# Side-chain chemistry of a minibinder against a Rhizopus I9 domain protein

The site on the Inhibitor I9 domain-containing protein from Rhizopus posed a problem of mixed chemistry. Aromatic and aliphatic side chains lay beside carboxylates and hydroxyl-bearing loops, so a binder had to cover nonpolar surface while accommodating groups that would otherwise bond to water. All structures and binding outcomes described here were predicted computationally, and none was measured.

Target sequence: MRIYLLTAALLLLYATLVYADYKYILGLKSDATDEEYKTARKNIESMGGKVTYEFHSTMKAFAFIVPDNTIATKEQPAFVDFLEEDKTVHIYDK

Starting binder, 66 residues: EPKYSPEELKILLRKIFPGDDVIQYLVEKEGPSPRMIKKLLKNMKKAGYDVSIVKQFAEYLKKKKE

Predicted complex (target, then binder):
């Protein structure tokens, strides 16, 4: 009985470690239009990203998660101001 | 120049910027994005806001992370 629980727990732990998501903030330029904002959201989703927060107030931006970290190396549209990994400092496994 | 406790800062930020999505994110999250904070402060200064409360809260978040 305990062998099943231990094996299942190890598989779940292993899957968590191998398939960890990456969190990013995509900030748009101050003059970005609502159309460009919608385009940015589409671009995130087209690469497999899931938008977790939408920011409109003091800035146009998105918080999102993606399954791989290659987005940091991809060229962004001209209306993007910055792309930054959104991490709580060192909460990931060492 | 008054110093506020972290709990007072959260209350003040919610009162000054009610329902603001960026402020609410910063108040509720433990690991703020440095560029997001920098851009927020820049945008608020450009719009003529007093950023003193936001700066105090950002400083608190930095100290909490050591």
């Amino acid at each position: 009985m305990r062998i099943y629980l231990l094996t299942a727990a190890l598989l779940l732990l292993y899957a968590t470690l191998v398939y960890a998501d990456y969190k990013y903030i995509l900030g748009l330029k101050s003059d970005a239009t609502d159309e460009e904002y919608k385009t940015a959201r589409k671009n995130i989703e087209s690469m497999g990203g899931k938008v977790t927060y939408e920011f409109h107030s003091t800035m146009k931006a998105f918080a999102f998660i993606v399954p791989d970290n290659t987005i940091a190396t991809k060229e962004q549209p001209a209306f993007v101001d910055f792309l930054e990994e959104d991490k709580t400092v060192h909460i990931y496994d060492k | 120049e008054p110093k506020y406790s972290p709990e007072e800062l959260k209350i003040l930020l919610r009162k000054i910027f009610p329902g603001d999505d960026v402020i609410q994110y910063l108040v509720e999250k433990e690991g703020p994005s440095p560029r997001m904070i920098k851009k927020l402060l820049k945008n608020m200064k450009k719009a003529g806001y007093d950023v003193s409360i936001v700066k105090q809260f950002a400083e608190y978040l930095k100290k909490k992370k050591e």

In the starting model, the binder's second helix placed Asp21, Val22 and Tyr25 around target Phe55. Its third helix laid Met36 against target Ile25, Phe55 and Met59, with Arg35 and Lys39 beside target Glu84 and Asp81, respectively. Each step altered the best design so far, the incumbent, and a change was carried forward only if the variant ranked higher.

## 1. D20E

D20E strengthened predicted binding to the target and gave a new incumbent. In the binder loop preceding helix 2, glutamate hydrogen-bonded to target Ser57 just as aspartate had. Elsewhere, the backbone of binder Met36 gained a hydrogen bond to target Glu84, while binder Lys39 drew away from target Phe82. These small rearrangements did not clearly explain the gain.

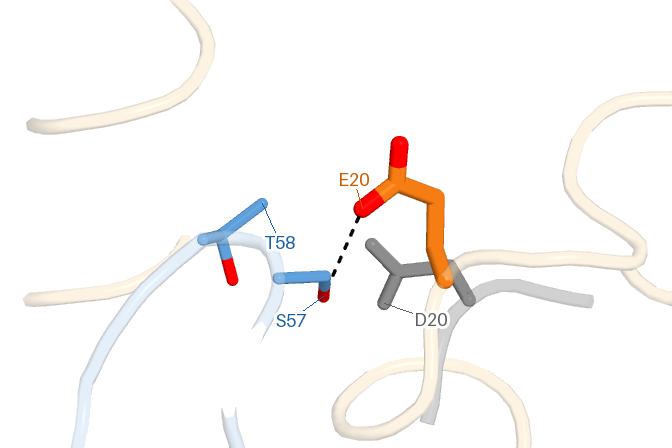
D20E beside target Ser57 and Thr58, with the old side chain gray, the new one orange and target residues blue. Only one of the repeated predictions is pictured each time, with dashes for its possible hydrogen bonds; the text follows the consensus of the predictions, so the two can differ.

## 2. E20D+K39L

The verdict on E20D+K39L was that predicted binding deteriorated sharply. The variant could not be placed reliably on the target. Binder Lys39, in helix 3, had formed a salt bridge with target Asp81, bonded to the backbone of target Leu28 and rested against target Met59. Because E20D merely restored the starting residue, the collapse pointed to K39L, probably because leucine offers a hydrocarbon surface but neither polar interaction.

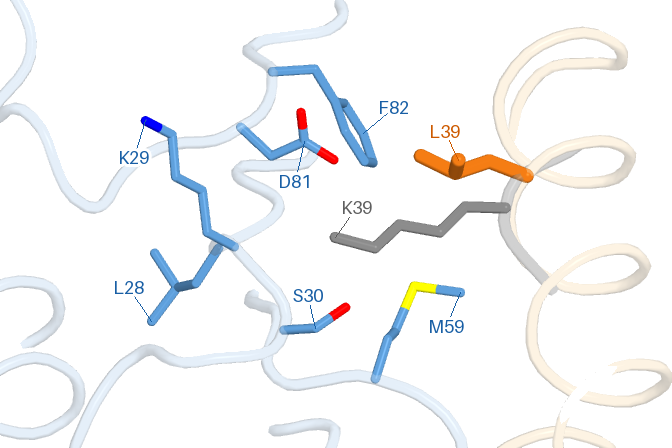
K39L overlaid on the earlier pose, near target Leu28, Met59, Asp81 and Phe82.

## 3. M36Q

With M36Q in place, modelled binding was weaker than for the incumbent. Binder Met36 had lain against target Ile25, Phe55 and Met59. Glutamine instead hydrogen-bonded to target Asp86, and the binder shifted. New contacts, including a salt bridge from binder Lys29 to target Asp86, apparently could not repay the loss of a nonpolar side chain on a nonpolar patch.

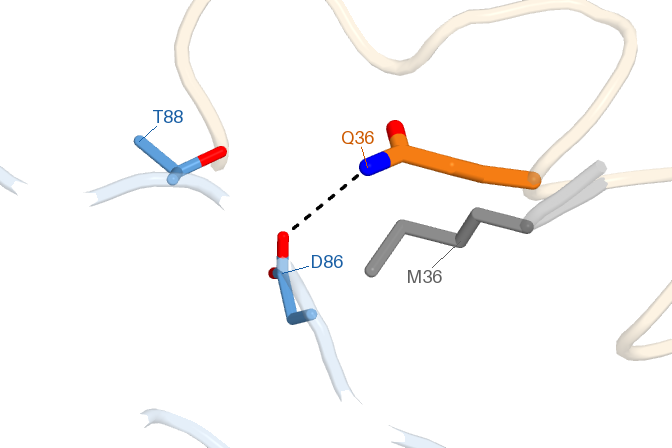
M36Q near target Asp86 and Thr88, with the old binder overlaid on the new pose.

## 4. R35E+K39L+L40T+M44R

For R35E+K39L+L40T+M44R, binding was computed to be greatly weakened relative to the incumbent. No dependable complex emerged. Along binder helix 3, Arg35 had leaned on target Phe82 and Glu84, Leu40 had met target Thr58, and Met44 had only grazed it. Placing a carboxylate near target Glu84 was plausibly unfavorable, but the set included the already damaging K39L, so the other changes could not be judged.

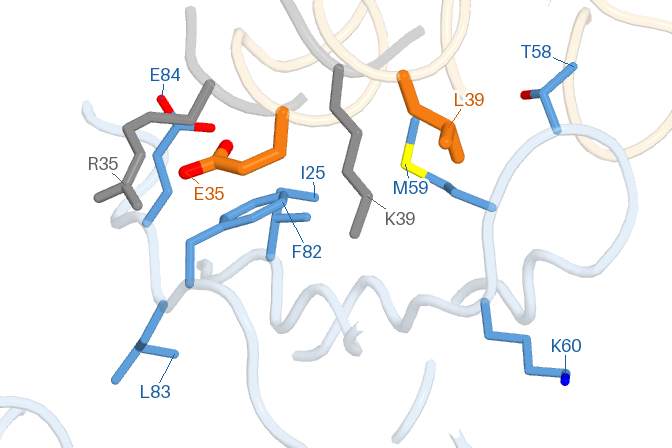
K39L and R35E overlaid on the earlier pose, near target Met59, Phe82 and Glu84.

## 5. E20L+D21E+E28F+K29I

Given E20L+D21E+E28F+K29I, the binder was expected to bind far worse. Its position on the target became uncertain. Binder Glu20 had bonded to target Ser57, while Asp21 had touched target Phe55 and formed a hydrogen-bond network with target His56 and Ser57. Further along helix 2, Glu28 had bonded to target Tyr53 and Lys29 had lain against it. Removing polar groups and lengthening Asp21 may have disrupted these contacts, although no single change was isolated.

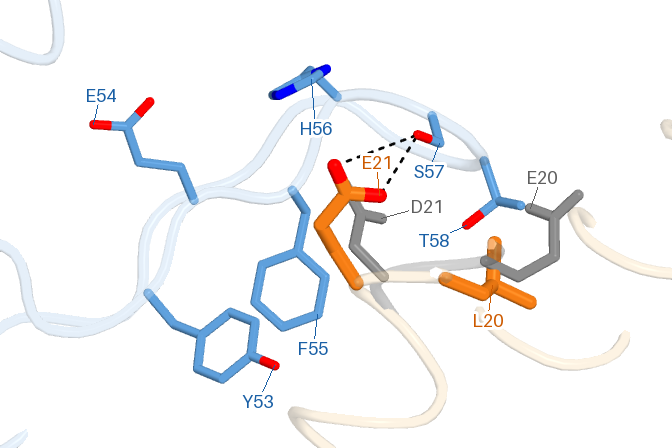
D21E and E20L beside target Phe55, His56, Ser57 and Thr58.

## 6. P34E+L40F

P34E+L40F was predicted to be detrimental to binding relative to the incumbent. At the start of binder helix 3, Pro34 had scarcely reached target Glu84. Glutamate gained a backbone hydrogen bond to that residue but brought like charges together. Binder Phe40 contacted target Thr58 as leucine had, and hydrogen bonds from binder Glu28 to target Tyr53 and from binder Met36 to target Glu84 disappeared. Repulsion was a plausible cost, though inseparable from any effect of the larger ring.

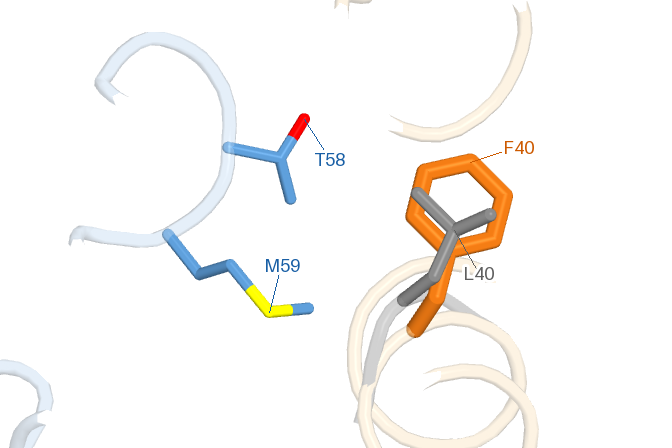
L40F beside target Thr58 and Met59.

## 7. N43I

N43I severely weakened predicted binding to the target. The model offered no trustworthy arrangement of the two chains. Binder Asn43, in helix 3, had hydrogen-bonded to the backbone of target Thr58. Isoleucine's branched, nonpolar side chain cannot do this, which suggested that this part of the site preferred a polar partner.

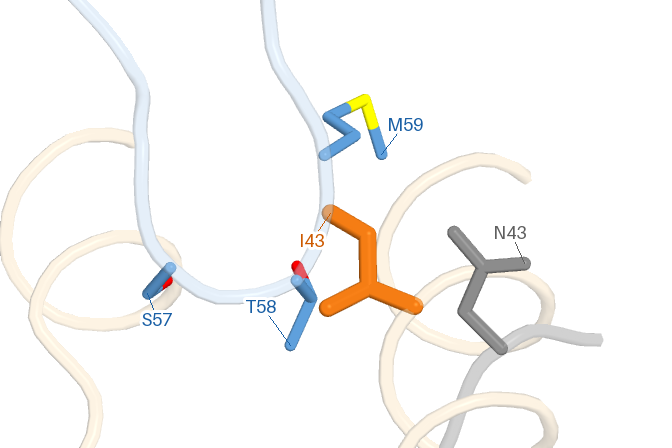
N43I overlaid on the earlier pose, near target Ser57, Thr58 and Met59.

## 8. V22N

The result for V22N was a steep deterioration in modelled binding. The binder no longer had a well-defined position. Its Val22, in helix 2, had nestled against target Phe55 and Met59. Asparagine is similar in size, so the likelier difficulty was polarity: an amide there would give up water without finding good hydrogen-bond partners.

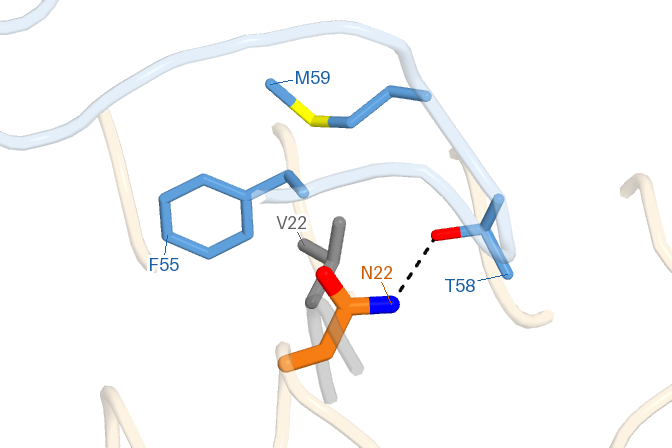
V22N beside target Phe55, Thr58 and Met59.

## 9. Y25A+G31K+P32I+M36L

With Y25A+G31K+P32I+M36L in place, predicted binding was far weaker than for the incumbent, which still carried only D20E. No credible pose remained. Binder Tyr25 had covered target Ile25, Tyr53, Phe55 and Ala63, and binder Met36 an overlapping patch, whereas binder Gly31 and Pro32 had merely brushed the surface around target Thr88. Removing the ring and substituting a branched side chain for methionine may have spoiled the nonpolar fit, but the loop changes could also have contributed.

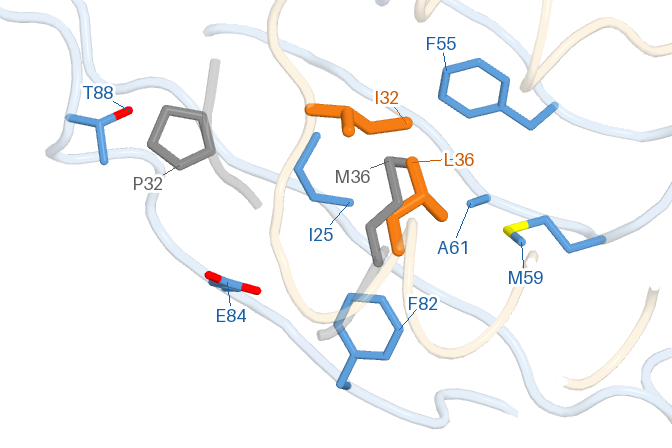
M36L and P32I with target Ile25, Phe55, Met59 and Thr88.

## 10. S33Y+N43Q

For S33Y+N43Q, computed binding improved, and both changes were carried forward. In the loop between binder helices 2 and 3, Ser33 had hardly touched the target, whereas tyrosine lay against target Ile25 and Asp86. Binder Gln43 exchanged asparagine's bond to the target Thr58 backbone for one to target Ser30, while resting on Thr58. Binder Met36 and Lys39 also met target Phe82, and binder Pro34 met target Glu84. Broader packing probably helped, though the credit belonged to the pair.

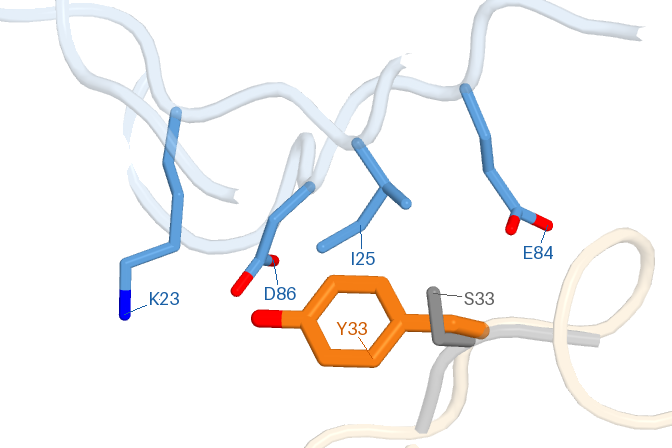
S33Y beside target Lys23, Ile25, Glu84 and Asp86.

## 11. Y33L

Given Y33L, the binder was expected to bind much less well than the new incumbent. It could not be positioned with confidence once the ring against target Ile25 and Asp86 was gone. Since serine had been tolerated here, lost bulk alone was an unlikely explanation. Leucine's branched shape or lack of a hydroxyl may have suited this partly polar surface poorly.

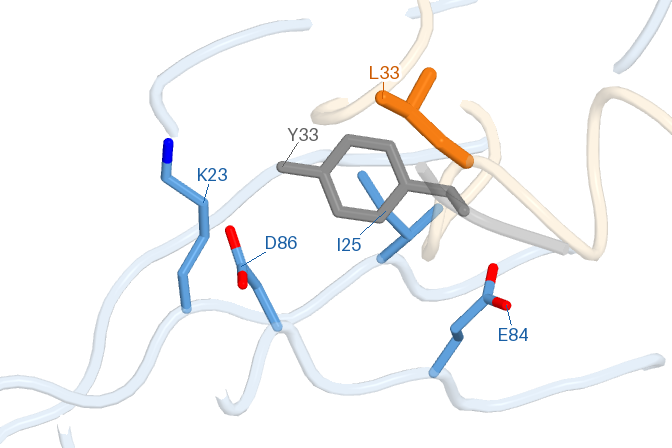
Y33L overlaid on the earlier pose, near target Ile25, Glu84 and Asp86.

## 12. Y33D

Y33D greatly weakened modelled binding to the target. Again there was no reliable complex. Aspartate removed the binder's aromatic contact and would have placed a negative charge near target Glu84 and Asp86. Repulsion was a reasonable inference, consistent with the acceptance of neutral serine and tyrosine.

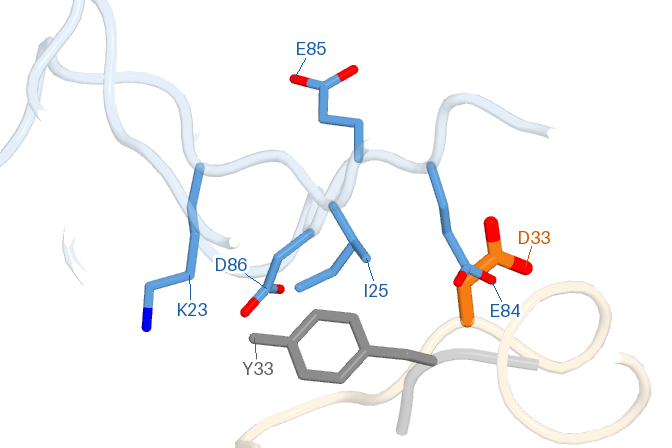
Y33D overlaid on the earlier pose, near target Ile25, Glu84, Glu85 and Asp86.

## 13. E20K+Y33G+M36R+K65R

The verdict on E20K+Y33G+M36R+K65R was that predicted binding fell drastically. The binding geometry was left unresolved. In the incumbent, binder Glu20 had bonded to target Ser57 and Thr58, Tyr33 had covered target Ile25 and Asp86, and Lys65 had rested on target Thr88. Binder Met36 had sat among target Ile25, Phe55, Met59 and Phe82. A charge in that patch was probably costly, as glutamine had been, but its share could not be separated from the rest.

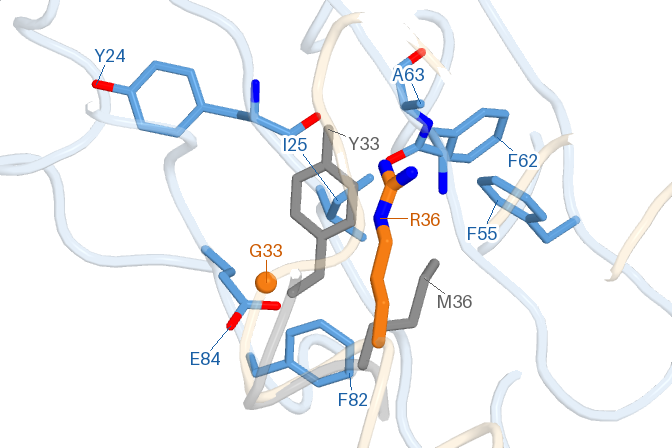
M36R and Y33G overlaid on the earlier pose, near target Ile25, Phe55, Phe82 and Glu84.

## 14. G19D

With G19D in place, predicted binding was about the same as for the incumbent, which was retained. Glycine and aspartate alike only skimmed target Ser57 from this binder loop. The added carboxylate apparently lay too far out to help or hinder.

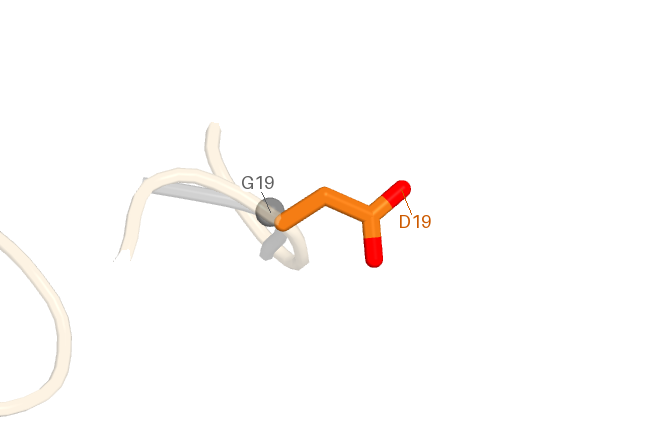
G19D on the binder, with no target residue close enough to be drawn.

## 15. E28K

For E28K, computed binding was essentially unchanged, and the change was not kept. Binder Glu28 had hydrogen-bonded to target Tyr53, whereas lysine found no lasting partner. Binder Glu20 meanwhile gained a bond to the target Thr58 backbone. The lost bond was presumably either worth little or offset.

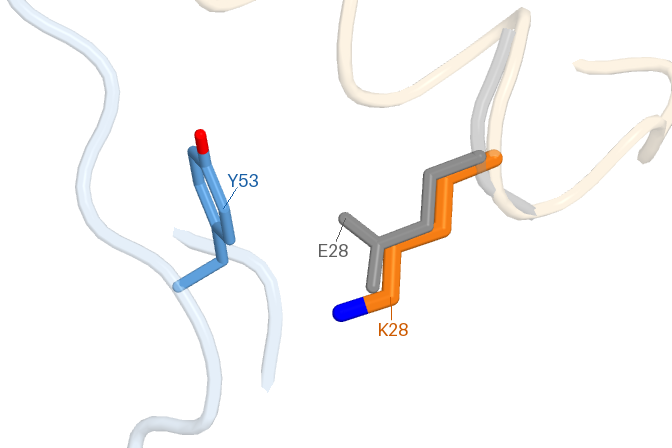
E28K beside target Tyr53.

## 16. K65H

K65H was predicted to be beneficial for binding and gave the next incumbent. In binder helix 4, histidine made only glancing contact with target Thr88, on which lysine had rested. Binder Pro32 now settled against that threonine, while binder Met36 lost contact with target Phe55. This exchange offered no clear reason for the improvement.

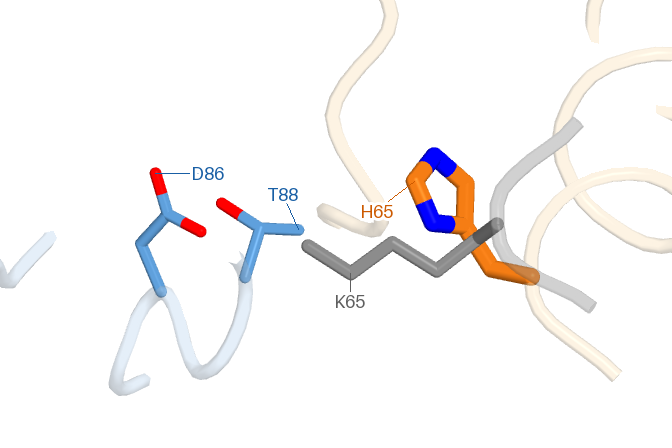
K65H beside target Asp86 and Thr88.

## 17. E20D+P32Y+H65N+E66Q

Given E20D+P32Y+H65N+E66Q, the binder was expected to bind better, and the whole set was adopted. Binder Asp20 kept glutamate's hydrogen bonds to target Ser57 and Thr58. Binder Tyr32 touched target Thr88 more lightly than proline had, Asn65 remained marginal there, and position 66 still made no sustained contact. The contacts did not account for the gain, but the reversal of step 1 showed that glutamate was not required in this setting.

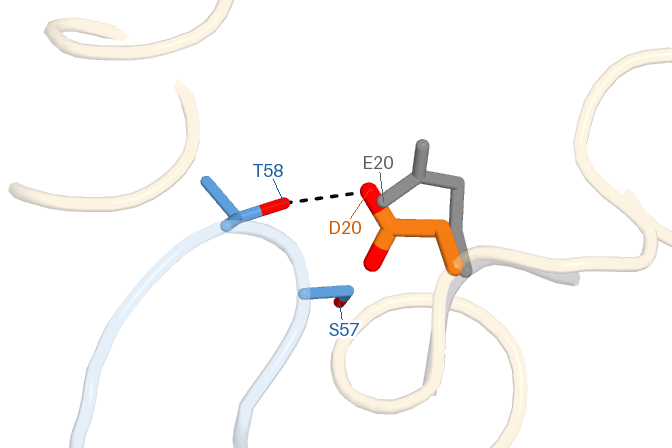
E20D beside target Ser57 and Thr58.

## 18. G19E

G19E was predicted to be roughly neutral for binding, so the incumbent stood. Like glycine, and like aspartate in step 14, glutamate at binder position 19 scarcely reached target Ser57. Its extra length apparently brought no useful partner within range.

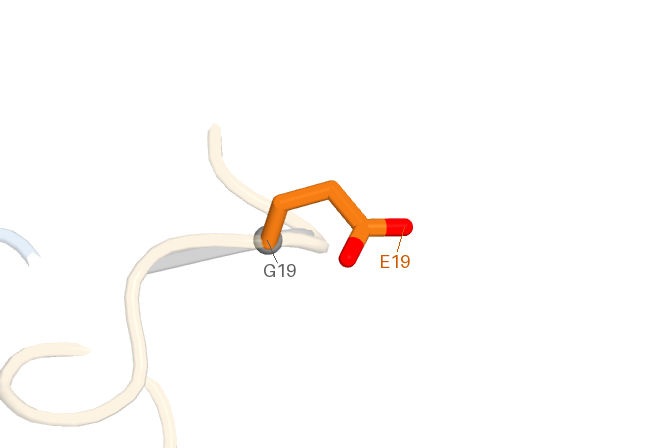
G19E on the binder, with no target residue near enough to be shown.

## The resulting design and the preferences of the site

The best design overall was that of step 17: EPKYSPEELKILLRKIFPGDDVIQYLVEKEGYYPRMIKKLLKQMKKAGYDVSIVKQFAEYLKKKNQ

It differed from the start by P32Y+S33Y+N43Q+K65N+E66Q, position 20 having returned to aspartate. Its predicted binding was far better than that of the starting design, and its interface was modelled with confidence.

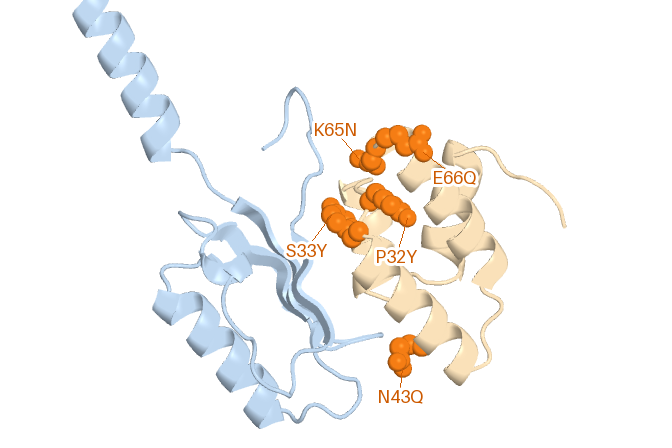
The final complex, with the target pale blue, the binder pale orange and side chains that differ from the start as orange spheres.

The predictions favored a nonpolar center, with binder Val22 on target Phe55 and Met59, and binder Met36 on target Ile25, Met59 and Phe82. An amide at either position was unfavorable. Binder Tyr25 extended this center over target Tyr53, Phe55 and Ala63, and binder Leu40 met target Thr58, although neither was varied alone. At binder position 33, the predictions favored tyrosine against target Ile25 and Asp86, tolerated serine, and strongly disfavored leucine and aspartate.

Around that center, they favored matched polar groups: binder Lys39 paired with target Asp81, an amide at binder position 43 near target Ser30 and Thr58, and an acidic residue at binder position 20 facing target Ser57. Binder Asp21 at target His56 and Ser57, and binder Arg35 at target Phe82 and Glu84, also carried the modelled interface, but were changed only in combination. Binder positions 19 and 28 tolerated the substitutions tried. Overall, the predictions argued against polar side chains in the center, hydrocarbon in place of the polar groups at binder positions 39 and 43, and added negative charge beside target Glu84 and Asp86.